Q: The target is a putative bacterial pterin-4-alpha-carbinolamine dehydratase: MTEEEAHGYLAETPGWTLAEGATGIERKFRFKDFASAMEFVRKVGLLAEREGHHPDIAFGWGYCAVSFHTHKIHGLHENDFIMAAKVDALTE

The starting design is a 77-residue minibinder: SPADSLMMRMLLAALDVAEADGLRIVKSFSSRRDENGEPVQEVEFKDDAPPADQRAFRALLDEALQRVRDFDARLAQ

Predicted structure:
């Protein structure tokens, strides 16, 4: 996926940021405590299992950072942005 | 990939087993693949986490990582 194409998809997932060289996308979600962040990690994990596309995850007190990329192509694919939109929907 | 699914399931299972202790002793956690595709999990413990609890939690993570590495190796054949 080209950098121009990635920016086009990124416009439809506000809050997600592009990694250098369009190699991935990431968003940091904020929560009130560790238990809330962990609960979100569980929701993201279940979503990833249903869809067959899994993120990198970092979480701690009050936050969860989720990132997607397509390892096979060392970059971004449309499915990364589809997953980003689905993760955003978990916050509603 | 099947290996990524295993990594996610093992992570969630380890957190479920250690939930009370993990919530009490863990400051932050990350699970990712590095540049070479190798699984990397990192944990930071709270200052007052007992060393024995830290070792037990790390042992769960190490077991999970090893299962992922073993699965990746089988897929490479």

Where do they meet?

A: The binder's first helix lies against target M38, R42, G45 and H54, while its first strand pairs with the target strand at I57 and F59. All structures and effects on binding here are computed predictions, not measurements.

Q: Call the best design so far the incumbent, and build each candidate from it. If we make the binder swap K27I, do we lose affinity?

A: Yes, predicted affinity falls. Binder K27, on the first strand, only grazes target F34, G60 and W61. With isoleucine the binder cannot be placed reliably, so the contacts leave the loss unexplained.

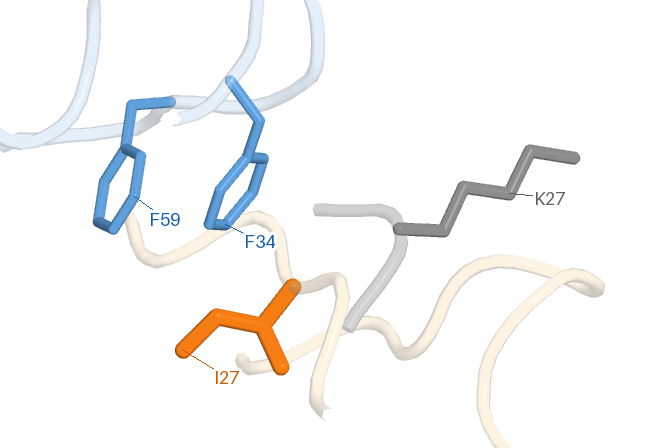
K27I laid onto the earlier pose near target F34 and F59, with the old side chain gray, the new one orange and target residues blue. Dashes in these pictures mark polar contacts in a single prediction; the text follows the consensus of the predictions, so the two can differ.

Q: Is S31D an upgrade or a downgrade?

A: Neither; it is predicted to be a sideways move. Both residues hydrogen-bond to target I57 backbone to backbone, which probably makes the side chain secondary. Binder A18 also picks up target M38, but the incumbent stays.

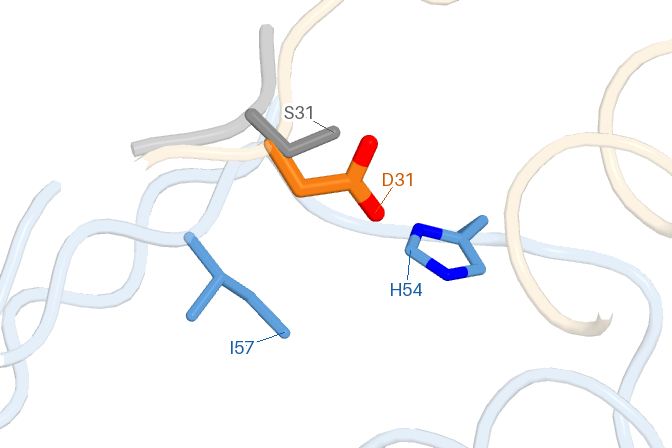
S31D beside target H54 and I57.

Q: I'm curious whether R9Q leaves the target bound more firmly.

A: No, just as firmly in the prediction. Binder R9, on the first helix, has no steady partner here. Glutamine hydrogen-bonds to target E49 without evident benefit, so arginine stays.

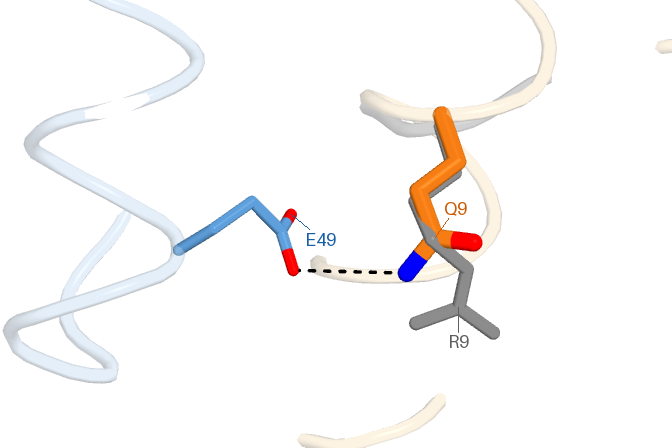
R9Q beside target E49.

Q: If we make M7R, do we lose affinity?

A: No, we are predicted to gain it. Methionine at this first-helix position makes no lasting contact, whereas arginine hydrogen-bonds to the backbone of target P55 and forms a salt bridge with D56. Binder M8 also settles against target P55. A long, positive side chain seems to suit this acidic spot, and M7R is carried forward.

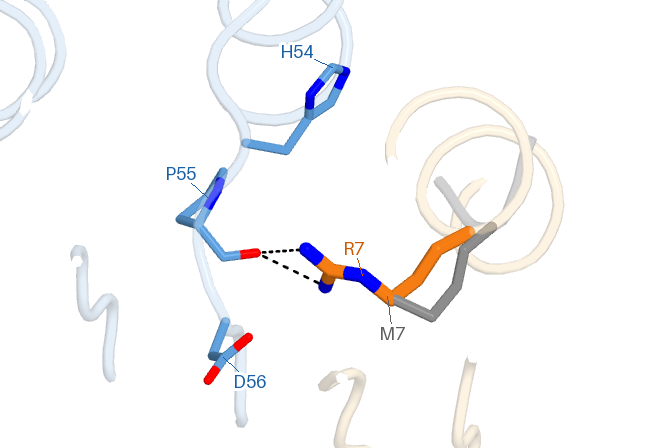
M7R beside target H54, P55 and D56.

Q: For binding, is A18I an upgrade or a downgrade?

A: A large predicted upgrade. Alanine, on the first helix, hardly reaches target M38; isoleucine rests against both F34 and M38, probably covering a hydrophobic patch that alanine leaves open. Binder R9 also gains a salt bridge to target E49, and the backbone of binder R33 bonds to target D56. The incumbent now carries M7R/A18I.

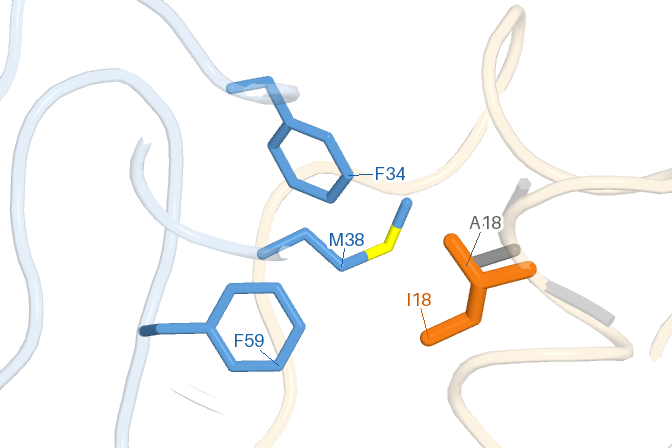
A18I beside target F34, M38 and F59.

Q: Does R7M/P51E hold the target more firmly than the incumbent?

A: No, about as firmly, as modelled, so neither swap is kept. Methionine gives up arginine's bonds to target P55 and D56, and binder R9 loses its salt bridge. Binder position 51, on the second helix, has no steady contact either way. New contacts may compensate: binder M8 meets target A48, and binder R33 bonds to the target's H54 backbone and D56 side chain. Arginine's advantage may therefore depend on context.

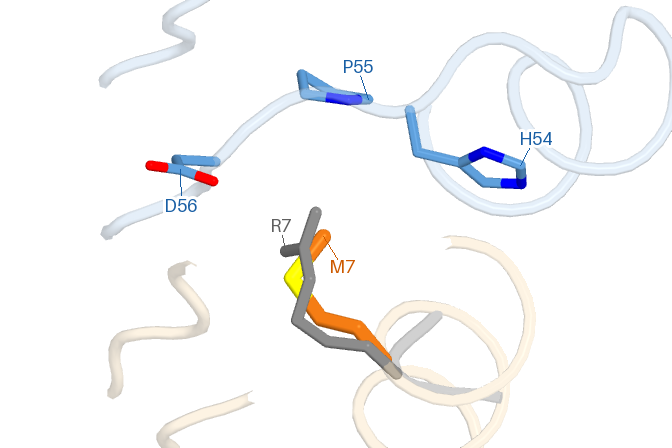
R7M beside target H54, P55 and D56.

Q: Does F29L cost us affinity?

A: No, predicted affinity is kept. Like phenylalanine, leucine lies against target F59 and pairs with its backbone, so this strand position apparently needs no aromatic ring. The incumbent stands.

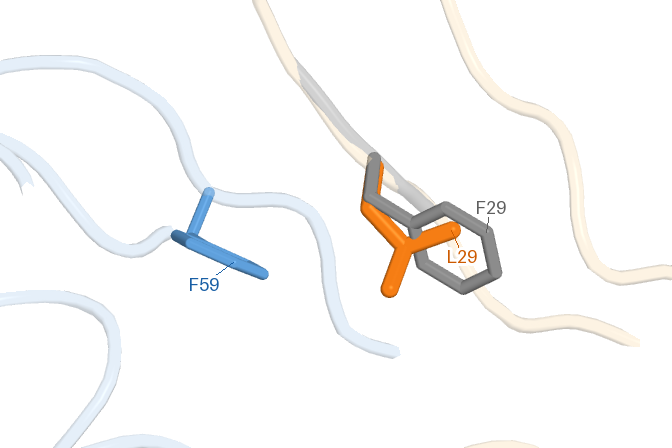
F29L beside target F59.

Q: Is the R7E candidate an upgrade or a downgrade?

A: A predicted downgrade. Arginine's bonds to target P55 and D56 give way to a negative charge near that aspartate, which probably repels it. Binder R9 also loses target E49, and binder L11 loses target I57.

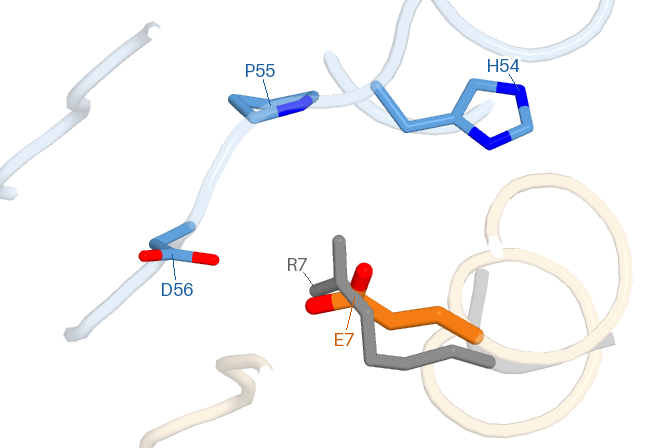
R7E beside target H54, P55 and D56.

Q: Would S5A leave the target bound more firmly?

A: No, less firmly, by prediction. Binder S5, early in the first helix, hydrogen-bonds to target E49. Alanine only brushes target E49 and H54, and the missing hydroxyl is the likely cause.

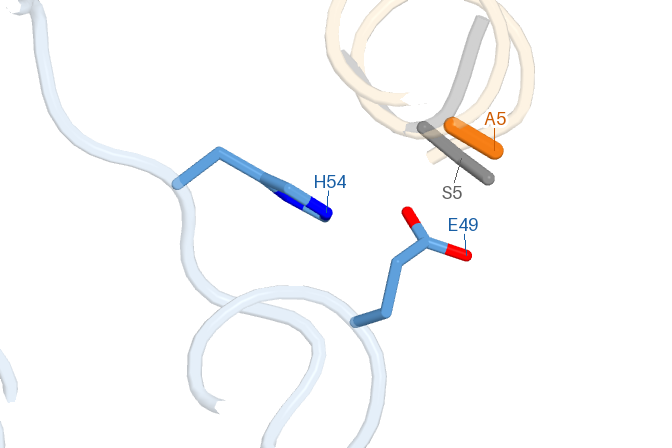
S5A beside target E49 and H54.

Q: If we make L12Y, do we lose affinity?

A: Yes, computed affinity falls. Binder L12, in the first helix, leans on target R42. Tyrosine instead meets target G45 and hydrogen-bonds to the backbone of G45 and L46. Meanwhile binder M8 loses target G45 and P55, and binder R9 loses its salt bridge, suggesting that the ring crowds its neighbours.

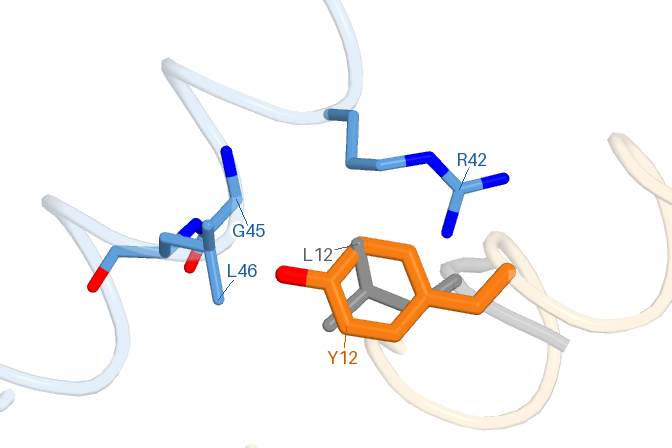
L12Y beside target R42, G45 and L46.

Q: Is L11G/L15D an upgrade or a downgrade?

A: A large predicted downgrade. Binder L11 sits against target V41 and I57, and binder L15 against target M38, V41, R42 and F59. With both replaced, no reliable complex emerges. Glycine probably leaves a hole and loosens the helix, while aspartate brings charge into a largely hydrophobic patch, but their effects cannot be separated.

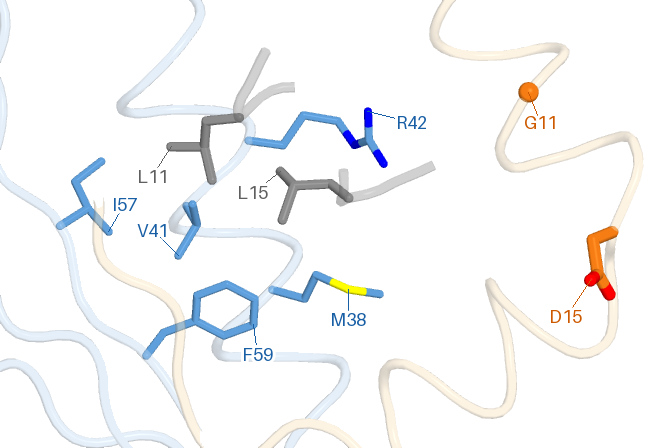
L11G/L15D laid onto the earlier pose, beside target M38, V41, R42, I57 and F59.

Q: I wonder whether L23Y gives a firmer hold.

A: No, the modelled hold is about the same. Binder L23, in a loop, touches target F34. Tyrosine keeps that contact and adds target M38, so there seems to be room for a ring but little reward. Leucine stays.

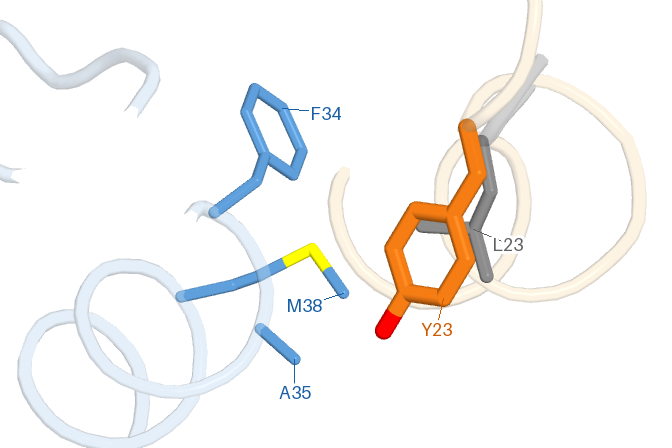
L23Y beside target F34, A35 and M38.

Q: Do we lose affinity with L12W?

A: Yes, it is predicted to fall. Tryptophan trades leucine's contact with target R42 for G45, L46 and E49, while binder M8 loses target G45, E49 and P55. As with tyrosine, a bulky ring appears to displace useful packing.

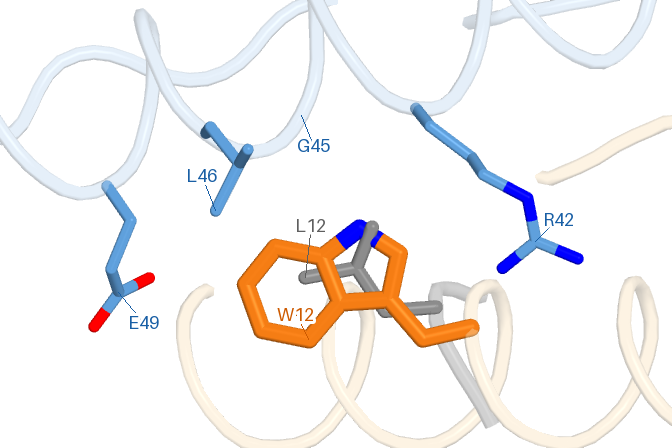
L12W beside target R42, G45, L46 and E49.

Q: Is S5Y a step up or down?

A: A step down in predicted binding. Tyrosine lies against target E49 and H54 but lacks serine's hydrogen bond to E49. Binder M8 also loses target P55, and binder R9 its salt bridge. Extra surface seems a poor substitute for a well-placed hydroxyl.

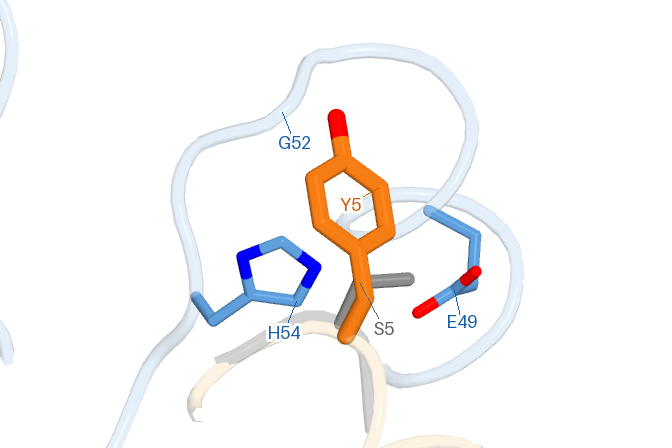
S5Y beside target E49, G52 and H54.

Q: Does S5K bind the target more firmly than the incumbent does?

A: No, it is expected to bind less firmly. Lysine could in principle pair with target E49, yet it only skims E49 and H54. Serine's hydrogen bond goes, and binder M8 and L11 lose target P55 and I57 respectively. Every replacement loses that bond, which suggests that serine's short reach matters.

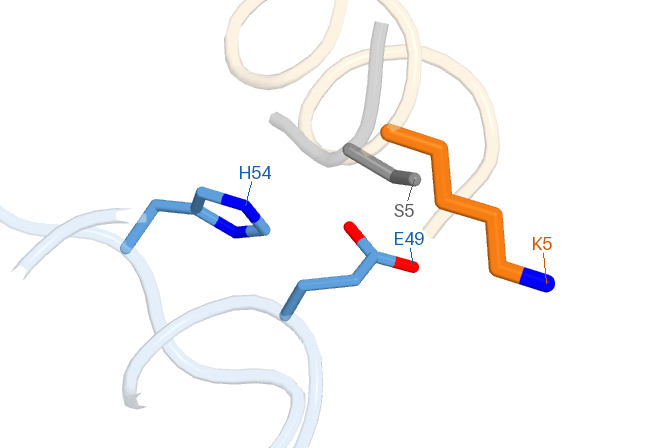
S5K beside target E49 and H54.

Q: If we make S30M, does affinity drop?

A: No, computed affinity holds. Serine and methionine at this strand position both contact target A58, and the longer chain finds no new partner. Serine stays.

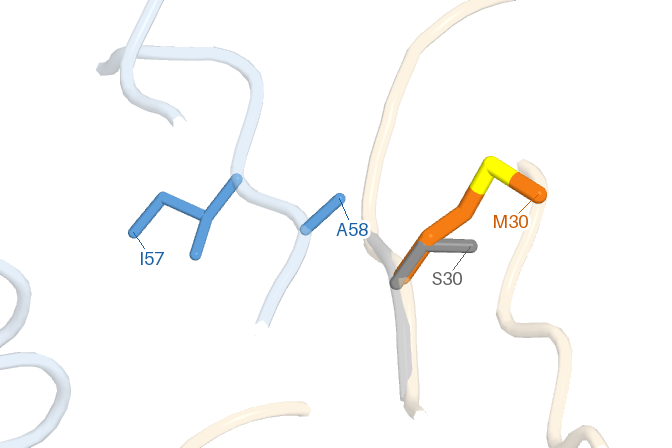
S30M beside target I57 and A58.

Q: Is the R33P/F71E candidate an upgrade or a downgrade?

A: A predicted upgrade, and both swaps join the incumbent. Binder R33, on the first strand, has a backbone hydrogen bond to target D56, which proline scarcely touches. Binder position 71, on the second helix, has no steady target contact before or after. Binder M8 gains target A48, but binder R7 loses its salt bridge. These contacts do not readily explain the gain, and neither swap can take the credit alone.

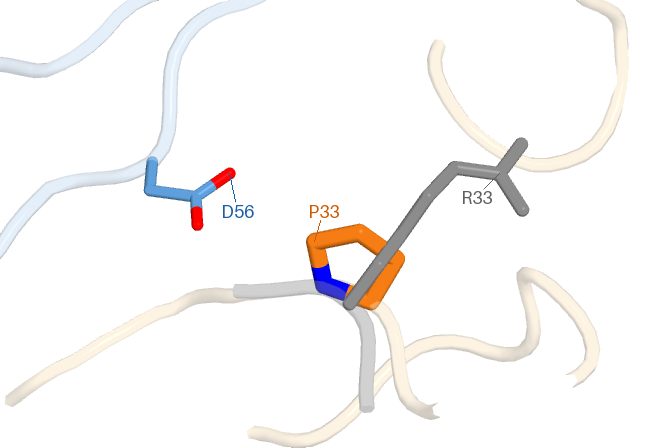
R33P beside target D56.

Q: I'm curious whether S30L tightens the hold.

A: No, it is predicted to be just as firm. Leucine meets target A58 as serine does, while binder E19 loses its contact with target M38. Added hydrophobic bulk again seems to offer nothing here, and the incumbent stays.

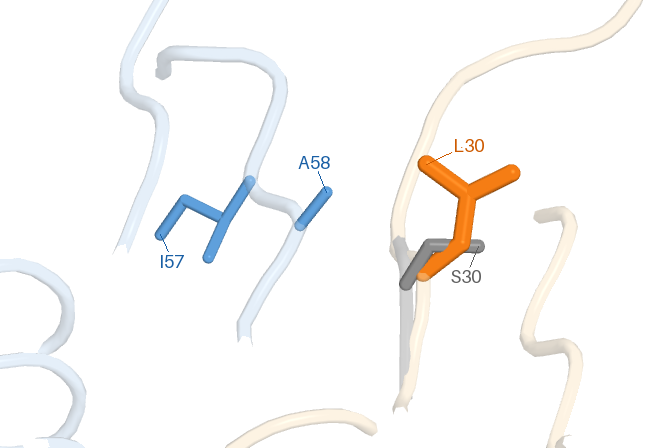
S30L beside target I57 and A58.

Q: If we make R7A/S31A, do we lose affinity?

A: Yes, predicted affinity falls. Binder A7 lacks arginine's hydrogen bond to the target P55 backbone, while binder A31 keeps the backbone pairing with target I57. Binder M8 also loses target A48, and binder R9 its salt bridge. R7A looks the likelier cause, though this candidate does not isolate it.

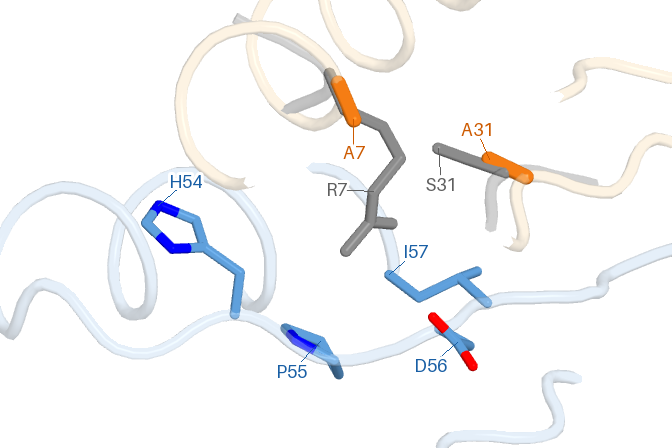
R7A/S31A beside target H54, P55, D56 and I57.

Q: Which design comes out best?

A: The one carrying M7R/A18I/R33P/F71E, predicted to bind far better than the start and with a confidently modelled interface: SPADSLRMRMLLAALDVIEADGLRIVKSFSSRPDENGEPVQEVEFKDDAPPADQRAFRALLDEALQRVRDEDARLAQ

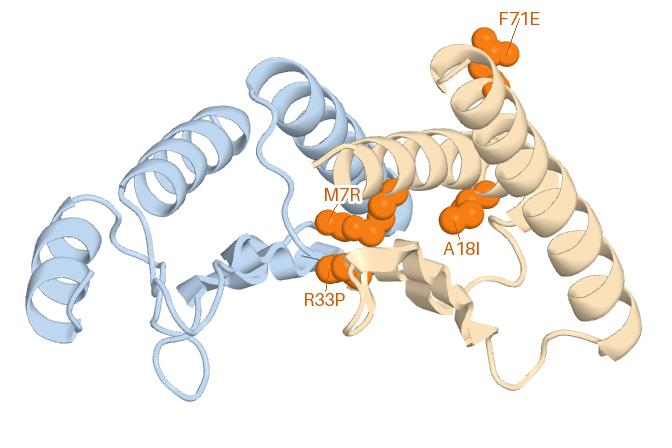
The final complex, with the target pale blue, the binder pale orange and side chains that differ from the start as orange spheres.

Q: What does this target want from a binder?

A: The predictions favor a hydrophobic helix face, with binder L11 and L15 covering the patch around target V41, and I18 reaching target F34 and M38. Beside binder M8, position 12 does better with leucine than with a large ring.

Around that core they favor polar partners: binder S5 for target E49, and binder R7 for the target P55 backbone near D56. Salt bridges also join binder D16 and E19 to target R42, and binder R9 to target E49, though their worth is not isolated. The binder strand pairs through its backbone at positions 29 and 31, and tolerates the single swaps tried from 29 to 31.

They favor R33P/F71E as a pair, for unclear reasons. They disfavor replacing binder S5, an acid at 7, bulky aromatics at 12, isoleucine at 27, and above all trading the leucines at 11 and 15 for glycine and aspartate.